# A nanobody against glucose-6-phosphate isomerase

Target, glucose-6-phosphate isomerase: MADSARRYGLDMAIHHQPLGFSYGEDVTGPMPEIRRLDQIRASLRDPHCDGPQEVYAIAMDVARMQDRETLQKRMLLFGVVTYAAGRLGEEPIRSQGHVHRISQHSGWSPPELYEIWQGSAIIYMQEYVEDDPGRCFAVIAGPGEKVLVPPGWGHATISANPEVPLTFGAWCDREYGFEYEAVRAHKGLAWYPLLQDKHVVWQHNPRYVPGRLQAVTPREYTEFGITPAPIYQQFIDDPARFQFISRPDKTAELWCNFHP

Starting nanobody, numbered sequentially along the chain: QVQLQESGGGLVQAGDSLRLSCTTSGSTFGAFSFGWFRQAPGEEREFGASINPRGRTKYADSVKGRFTISRDNAKNTVYLQMNSLKAEDTAVYYCAAGGGLFTVAEKNYRYWGQGTQVTVSS

Predicted starting complex, target first:
Amino acid sequence: MADSARRYGLDMAIHHQPLGFSYGEDVTGPMPEIRRLDQIRASLRDPHCDGPQEVYAIAMDVARMQDRETLQKRMLLFGVVTYAAGRLGEEPIRSQGHVHRISQHSGWSPPELYEIWQGSAIIYMQEYVEDDPGRCFAVIAGPGEKVLVPPGWGHATISANPEVPLTFGAWCDREYGFEYEAVRAHKGLAWYPLLQDKHVVWQHNPRYVPGRLQAVTPREYTEFGITPAPIYQQFIDDPARFQFISRPDKTAELWCNFHP
Amino acid sequence: QVQLQESGGGLVQAGDSLRLSCTTSGSTFGAFSFGWFRQAPGEEREFGASINPRGRTKYADSVKGRFTISRDNAKNTVYLQMNSLKAEDTAVYYCAAGGGLFTVAEKNYRYWGQGTQVTVSS
Repeated sequence: MADSARRYGLDMAIHHQPLGFSYGEDVTGPMPEIRRLDQIRASLRDPHCDGPQEVYAIAMDVARMQDRETLQKRMLLFGVVTYAAGRLGEEPIRSQGHVHRISQHSGWSPPELYEIWQGSAIIYMQEYVEDDPGRCFAVIAGPGEKVLVPPGWGHATISANPEVPLTFGAWCDREYGFEYEAVRAHKGLAWYPLLQDKHVVWQHNPRYVPGRLQAVTPREYTEFGITPAPIYQQFIDDPARFQFISRPDKTAELWCNFHP
Repeated sequence: QVQLQESGGGLVQAGDSLRLSCTTSGSTFGAFSFGWFRQAPGEEREFGASINPRGRTKYADSVKGRFTISRDNAKNTVYLQMNSLKAEDTAVYYCAAGGGLFTVAEKNYRYWGQGTQVTVSS
């Protein structure tokens, strides 16, 4: 299979047995951080389910060597994540769900911009991780498509096709941090994804008040200057383009009216 | 960069009403969540009320039904209407602001005012 990362502007390879990454000569990144099934059970609808023991691998702070100084000065960080194929009992492979911790340099819970490289994703997001979650969205995205998670929203990434791995890259704030406490207090987010005959269907989590879930496809984020090109290439072409990720305070009025 | 200024504190009698104001500097008012916190002498600061950009509110149980938080985006001002005041409401009241989160947790508010004293005499 052709290496999806190179199509998206980074000379690196994605591995699935075992889950991980290897980097070309001009790219550096960390050793993979592996999320094992037992580490995420508390967030699952069935904590005792069977599934792959290595669920997903994360490399935070992947960059071309020549970009590292600029990324540090702009407080940006690029992450690459790959999910195993398969399922978690009745659920698709997914992350636990979290809210971003307040970044000290901006005073905001930073947004995150996803780009799908391989597989089919649902980026689930909800306005609040509280009893009343506000608006809830399932944004369905395939390769090349981009999804923006706004400041402060609770979110999780879901592999919508269990037959293939899910791989994506993301622009993040360099002072990233994840808050899981409210999500775990509700035993997840407001909606649980379930696999039925290759389709994701949704079950409401009763620890949240009843509401609606909207399924949508990604929109264009032209108000943030985002184009169809790979998001790492867009940074190479104009490093300032993603300043809204690390300085969401500078685009505060765009967040007031944000919709997925 | 964001500065918060509380006003409206003072001395009142139990049962009276008082309205606090918190004015912000800057054009980003509409994107912030705001909170009112209070600190009685010798006690830890505690949550009172919060309001988010869409007007959604939260209240501590001790003030629910008596206090109302509101915001006027045109004036860059957040209000706390305090009715049926009790001696136990005596405290310094702080306005706080944070971006992107709607929360009762003090740690999630980046910007703080200097506080205004409210004293409720019996």

All structures and binding outcomes below are computed, not measured.

## The CDR2 loop

Round 1. Our calculations indicate that R54M disfavors complex formation. In the starting design, CDR2 Arg54 forms a salt bridge with target Glu127 and packs against target Arg135, despite their like charges. Methionine removes that repulsion but cannot pair with the glutamate, and the variant has no reliable pose. The salt bridge probably outweighs the repulsion, and the starting sequence remains the working design.

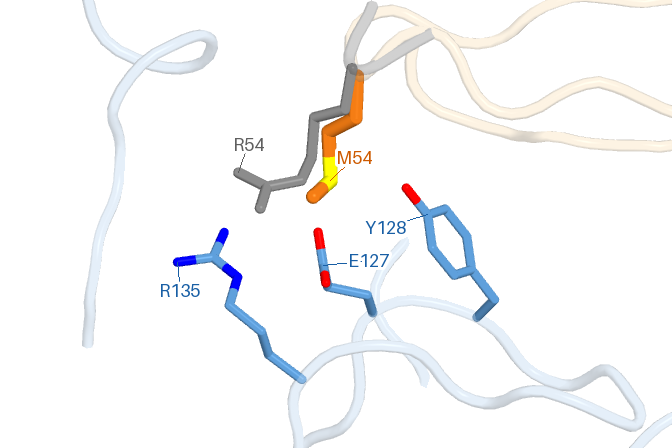
R54M laid onto the earlier design's pose, with the old side chain gray, the new one orange, and target Glu127, Tyr128 and Arg135 blue. Only one of the repeated predictions is pictured each time, with dashes for its possible hydrogen bonds; the text goes by what most predictions agree on, which may be fewer bonds.

## CDR1 and CDR3 around target Trp108 and Tyr128

Round 2. With G99A, the binder is predicted to be looser than the working design. CDR3 Gly99 grazes target Ile102, Gly107, Trp108 and Ser109, whereas the alanine variant cannot be placed with confidence. Even a methyl group may crowd this spot, or the loop may need backbone angles that only glycine readily adopts. Gly99 stays.

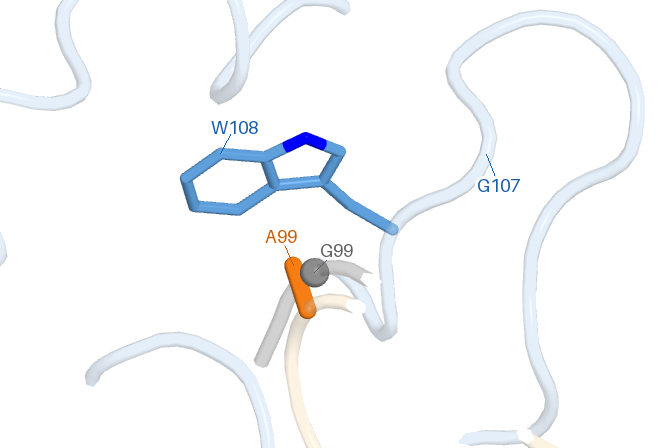
G99A beside target Gly107 and Trp108.

Round 3. Introducing F32G/T103I lowers the predicted affinity. CDR1 Phe32 lightly touches target Trp108, and CDR3 Thr103 has no persistent target contact. The variant's pose is uncertain. Losing the aromatic ring could leave a gap or loosen CDR1, but the isoleucine may also contribute. Neither change is kept.

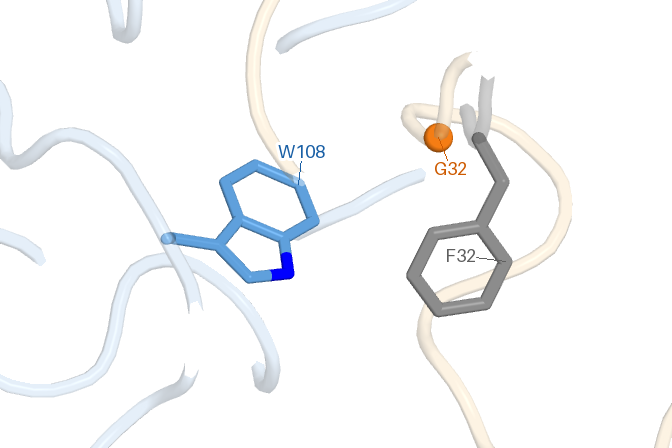
F32G beside target Trp108.

Round 4. The calculations suggest that S27A/F102L disfavors the complex. CDR1 Ser27 makes no lasting contact, while CDR3 Phe102 rests against target Tyr128. No dependable pose emerges for the variant. Leucine is hydrophobic but lacks a flat face to lay against a tyrosine, which makes it a plausible, though unseparated, cause. Both changes are dropped.

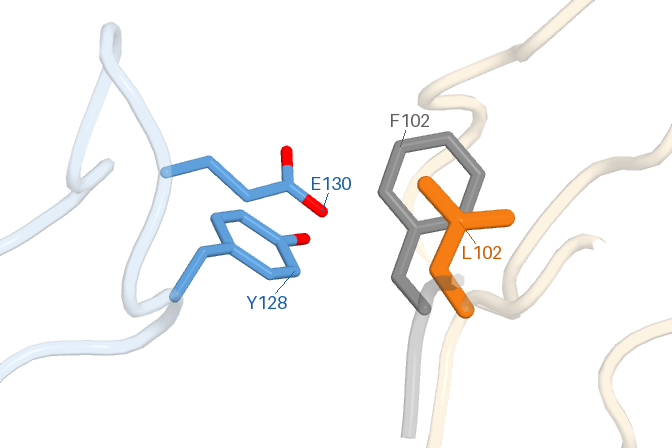
F102L with target Tyr128 and Glu130.

Round 5. The G100S binder is predicted to be on par with the working design. CDR3 Gly100 makes a backbone-to-backbone hydrogen bond with target Gly152. Serine instead packs against target Trp108 and Ser109 and hydrogen bonds to the Ser109 backbone. The new contacts appear to offset the lost one, and the working design retains glycine.

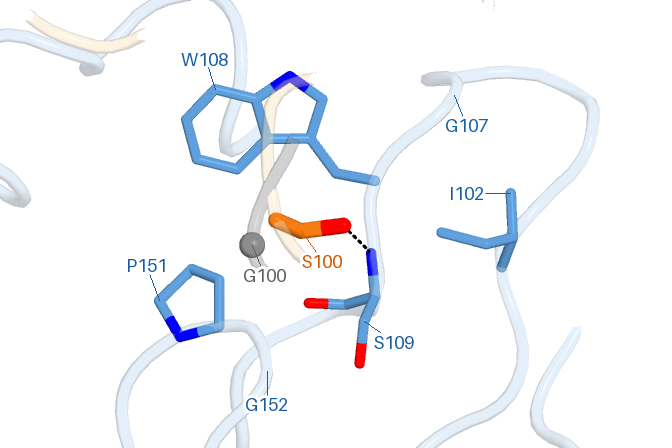
G100S with target Ile102, Trp108, Ser109 and Gly152 among the residues drawn.

Round 6. Introducing F32Y/N108D greatly increases the predicted affinity. Where Phe32 only brushed target Trp108, Tyr32 packs against it and forms a hydrogen bond with it. Tyrosine suits a tryptophan neighbor because it offers both an aromatic surface and a polar hydroxyl. In CDR3, Asp108 packs against target Ile102, which Asn108 scarcely reached. The gain belongs to the pair, and this variant becomes the working design.

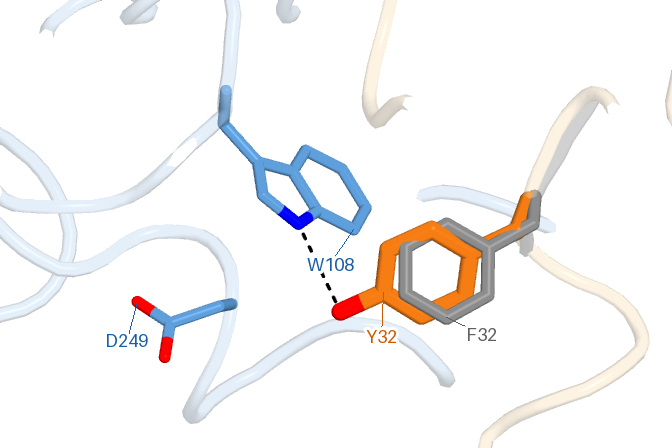
F32Y with target Trp108 and Asp249.

Round 7. Our calculations indicate that Y32S disfavors complex formation. The packing and hydrogen bond of binder Tyr32 with target Trp108 both disappear, and Ser32 finds no stable partner. Binder Leu101 also loses its packing against target Ser109. A hydroxyl alone seems insufficient without the ring that supplies reach and surface, so Tyr32 is retained.

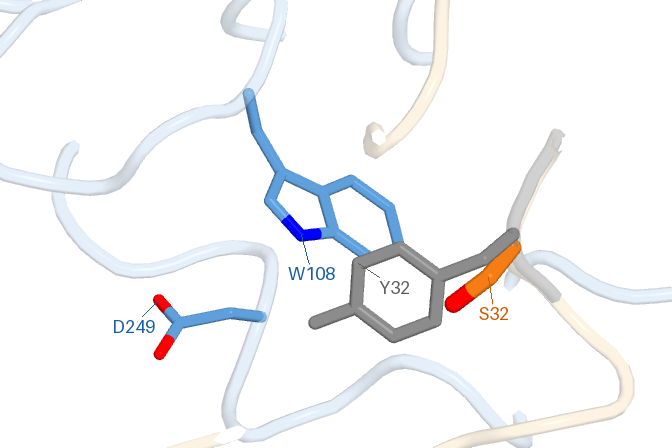
Y32S with target Trp108 and Asp249.

Round 8. With G99T/G100D, the binder is expected to be much looser than the working design. These CDR3 glycines hydrogen bond through their backbones, Gly99 to the backbone of target Ser109 and Gly100 to that of target Gly152. The variant has no trustworthy pose. A branched side chain and a carboxylate are probably hard to accommodate where main chains approach so closely, though their effects cannot be separated. Both glycines stay.

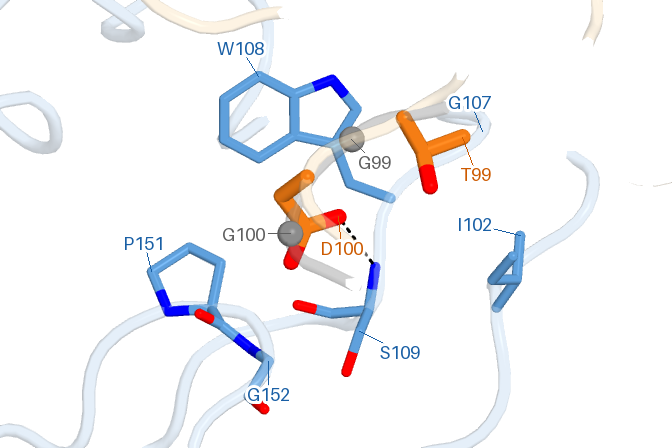
G99T/G100D near target Gly107, Trp108, Ser109 and Gly152.

## The target's strand and helix surfaces

Round 9. Introducing D108K decreases the predicted affinity. Like Asp108, the CDR3 lysine packs against target Ile102, and it adds a salt bridge with Glu179 on a target strand. However, binder Gly100 loses its backbone hydrogen bond with target Gly152. The charge reversal may shift CDR3 at a cost that the new ion pair does not repay. Asp108 is kept.

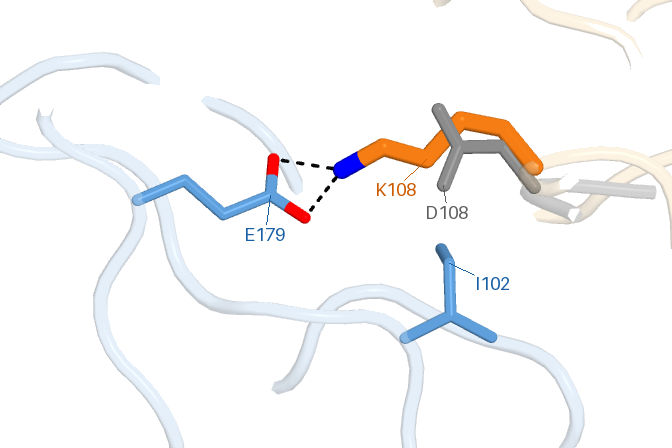
D108K with target Ile102 and Glu179.

Round 10. The calculations indicate that G30R favors complex formation. CDR1 Gly30 makes only glancing contact with target Cys256. Arginine packs against that cysteine and forms a salt bridge with target Glu253, both helical residues. Its long aliphatic stem and charged tip seem well matched to this mix of nonpolar and acidic surface. Arg30 joins the working design.

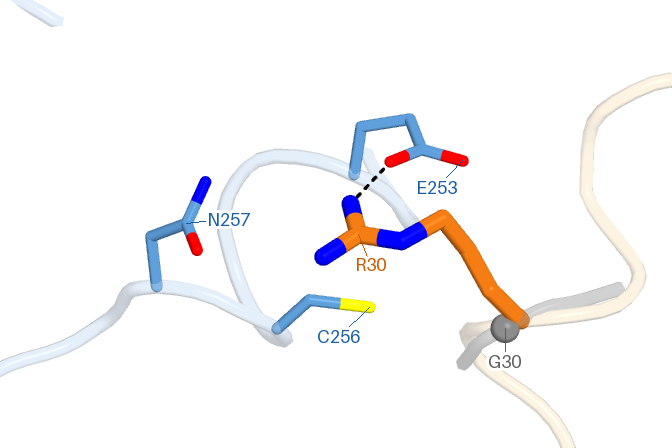
G30R with target Glu253, Cys256 and Asn257.

## The middle of CDR3

Round 11. The G100M/L101Y binder is predicted to be looser than the working design. Met100 packs against target Trp108 and Trp255 in place of the Gly100 hydrogen bond with target Gly152. Tyr101 contacts target Ile102, as Leu101 did. Binder Gly99 also loses its backbone hydrogen bond with target Ser109. The added bulk may push the loop away from its main-chain partners, and the pair is discarded.

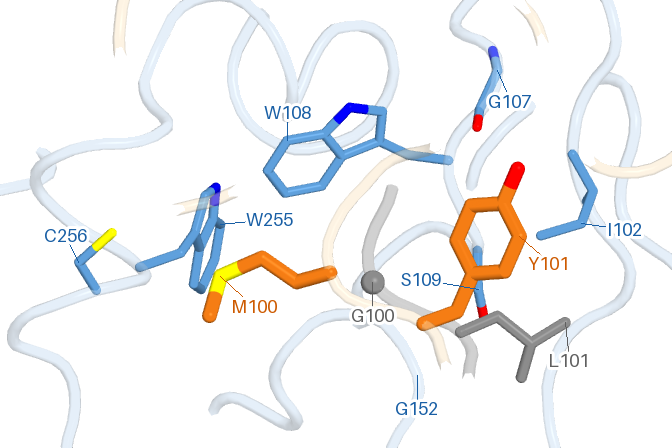
G100M/L101Y near target Ile102, Trp108, Gly152 and Trp255.

Round 12. Introducing L101Y alone reduces the predicted affinity. The tyrosine preserves leucine's packing against target Ile102 and also reaches target Val99, so the contacts do not explain the decline. A smaller, flexible aliphatic side chain may simply fit better. This change could account for the previous result, leaving the effect of Met100 unresolved. Leu101 stays.

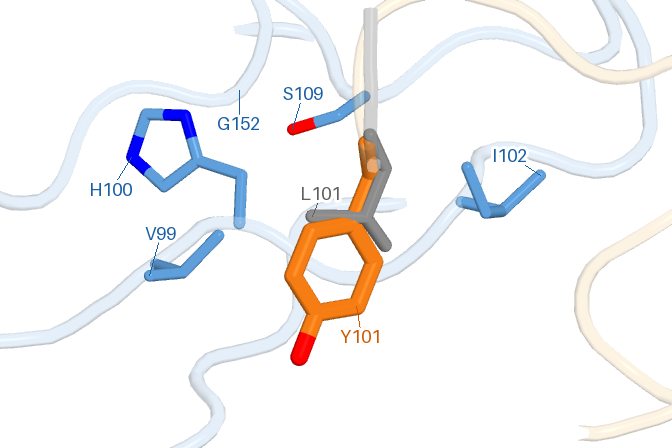
L101Y near target Val99, His100 and Ile102.

## CDR1 and the flanks of CDR3

Round 13. Our calculations indicate that R30K/Y32V strongly disfavors the complex. In CDR1, Lys30 preserves the salt bridge with target Glu253 but lacks arginine's packing against target Cys256. Val32 still packs against target Trp108 but cannot make tyrosine's hydrogen bond. Binder Leu101 gains contact with target Gly152, evidently too little to compensate. Retaining only charge and hydrophobicity seems inadequate, although the loss cannot be apportioned between the changes. Neither is adopted.

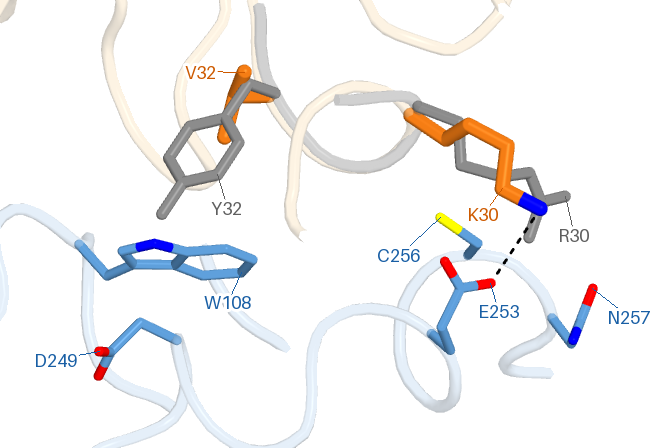
R30K/Y32V with target Trp108, Glu253 and Cys256 among the residues drawn.

Round 14. With Y32K/D108N, the binder is expected to be far looser than the working design. The changes remove the Tyr32 ring and hydroxyl that engage target Trp108, and restore the original asparagine where Asp108 packs against target Ile102. The resulting pose is too uncertain to read contacts from. The outcome fits a preference for tyrosine at binder position 32, but the lost negative charge may matter too. The working design is unchanged.

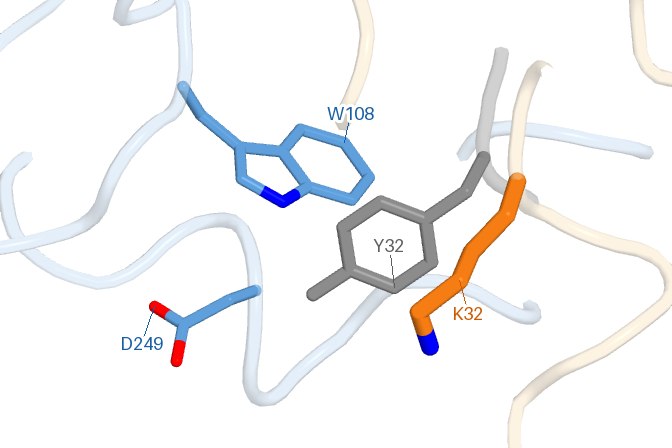
Y32K with target Trp108 and Asp249.

Round 15. Introducing G98V/R110H increases the predicted affinity. In CDR3, Gly98 has no sustained target contact, whereas Val98 packs against target Ile102, a natural aliphatic pairing. His110 keeps Arg110's hydrogen bond to the target Gln104 backbone and its packing against target Gly107, while exchanging a further hydrogen bond with Gln104 for packing against it. Binder Tyr111 gains a hydrogen bond to the target Ser106 backbone. A closer fit along this target loop may explain the improvement, though neither change is tested alone. Both are carried forward.

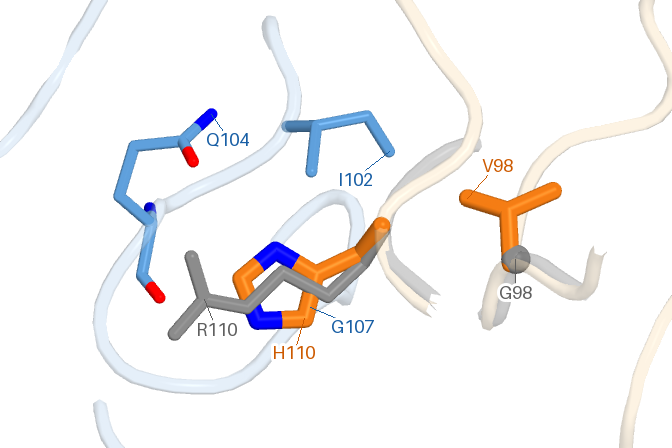
G98V/R110H with target Ile102, Gln104 and Gly107.

## The complete interface

The best design overall comes from round 15 and carries G30R/F32Y/G98V/N108D/R110H. It is predicted to bind far better than the starting nanobody, with a confidently modelled interface.

Final sequence: QVQLQESGGGLVQAGDSLRLSCTTSGSTFRAYSFGWFRQAPGEEREFGASINPRGRTKYADSVKGRFTISRDNAKNTVYLQMNSLKAEDTAVYYCAAVGGLFTVAEKDYHYWGQGTQVTVSS

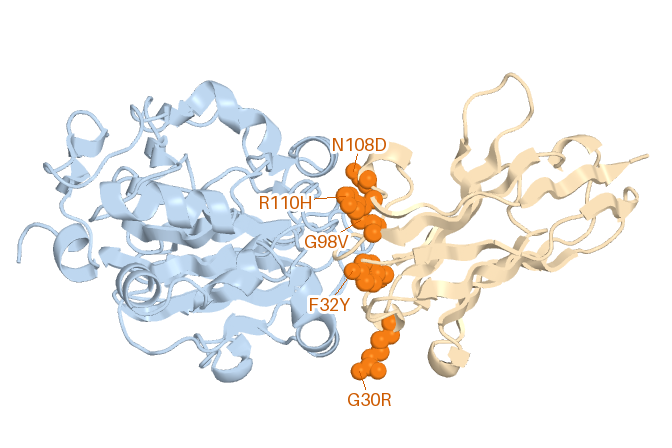
The whole final complex, with the target pale blue, the binder pale orange, and side chains that differ from the start as orange spheres.

In CDR1, the predictions favor Arg30, which combines a salt bridge to target Glu253 with packing on target Cys256, and Tyr32, which offers target Trp108 both a ring and a hydrogen bond. Binder Thr28 and Ala31, never varied, pack against target Ala252 nearby.

In CDR2, they favor a positive charge at position 54, facing target Glu127. The untested Arg56 and Lys58 extend this charge pairing, both to target Glu130 and Arg56 also to target Asp132. Target Tyr128 hydrogen bonds with binder Asn52 and packs against the aromatic Phe102 of CDR3.

In CDR3, they favor glycine at position 99 and glycine or serine at position 100, allowing hydrogen bonds to the target backbone. Aliphatic Val98 and Leu101 cover target Ile102, while His110 and Tyr111 engage the target loop from Gln104 to Gly107. Aspartate is preferred to lysine at binder position 108, although it is not among the final interface contacts.

The predictions argue against replacing binder Arg54 with a nonpolar residue, removing the ring at position 32, adding a side chain at position 99 or enlarging Leu101 to tyrosine. They also caution against gaining a side-chain contact at the expense of CDR3's backbone hydrogen bonds.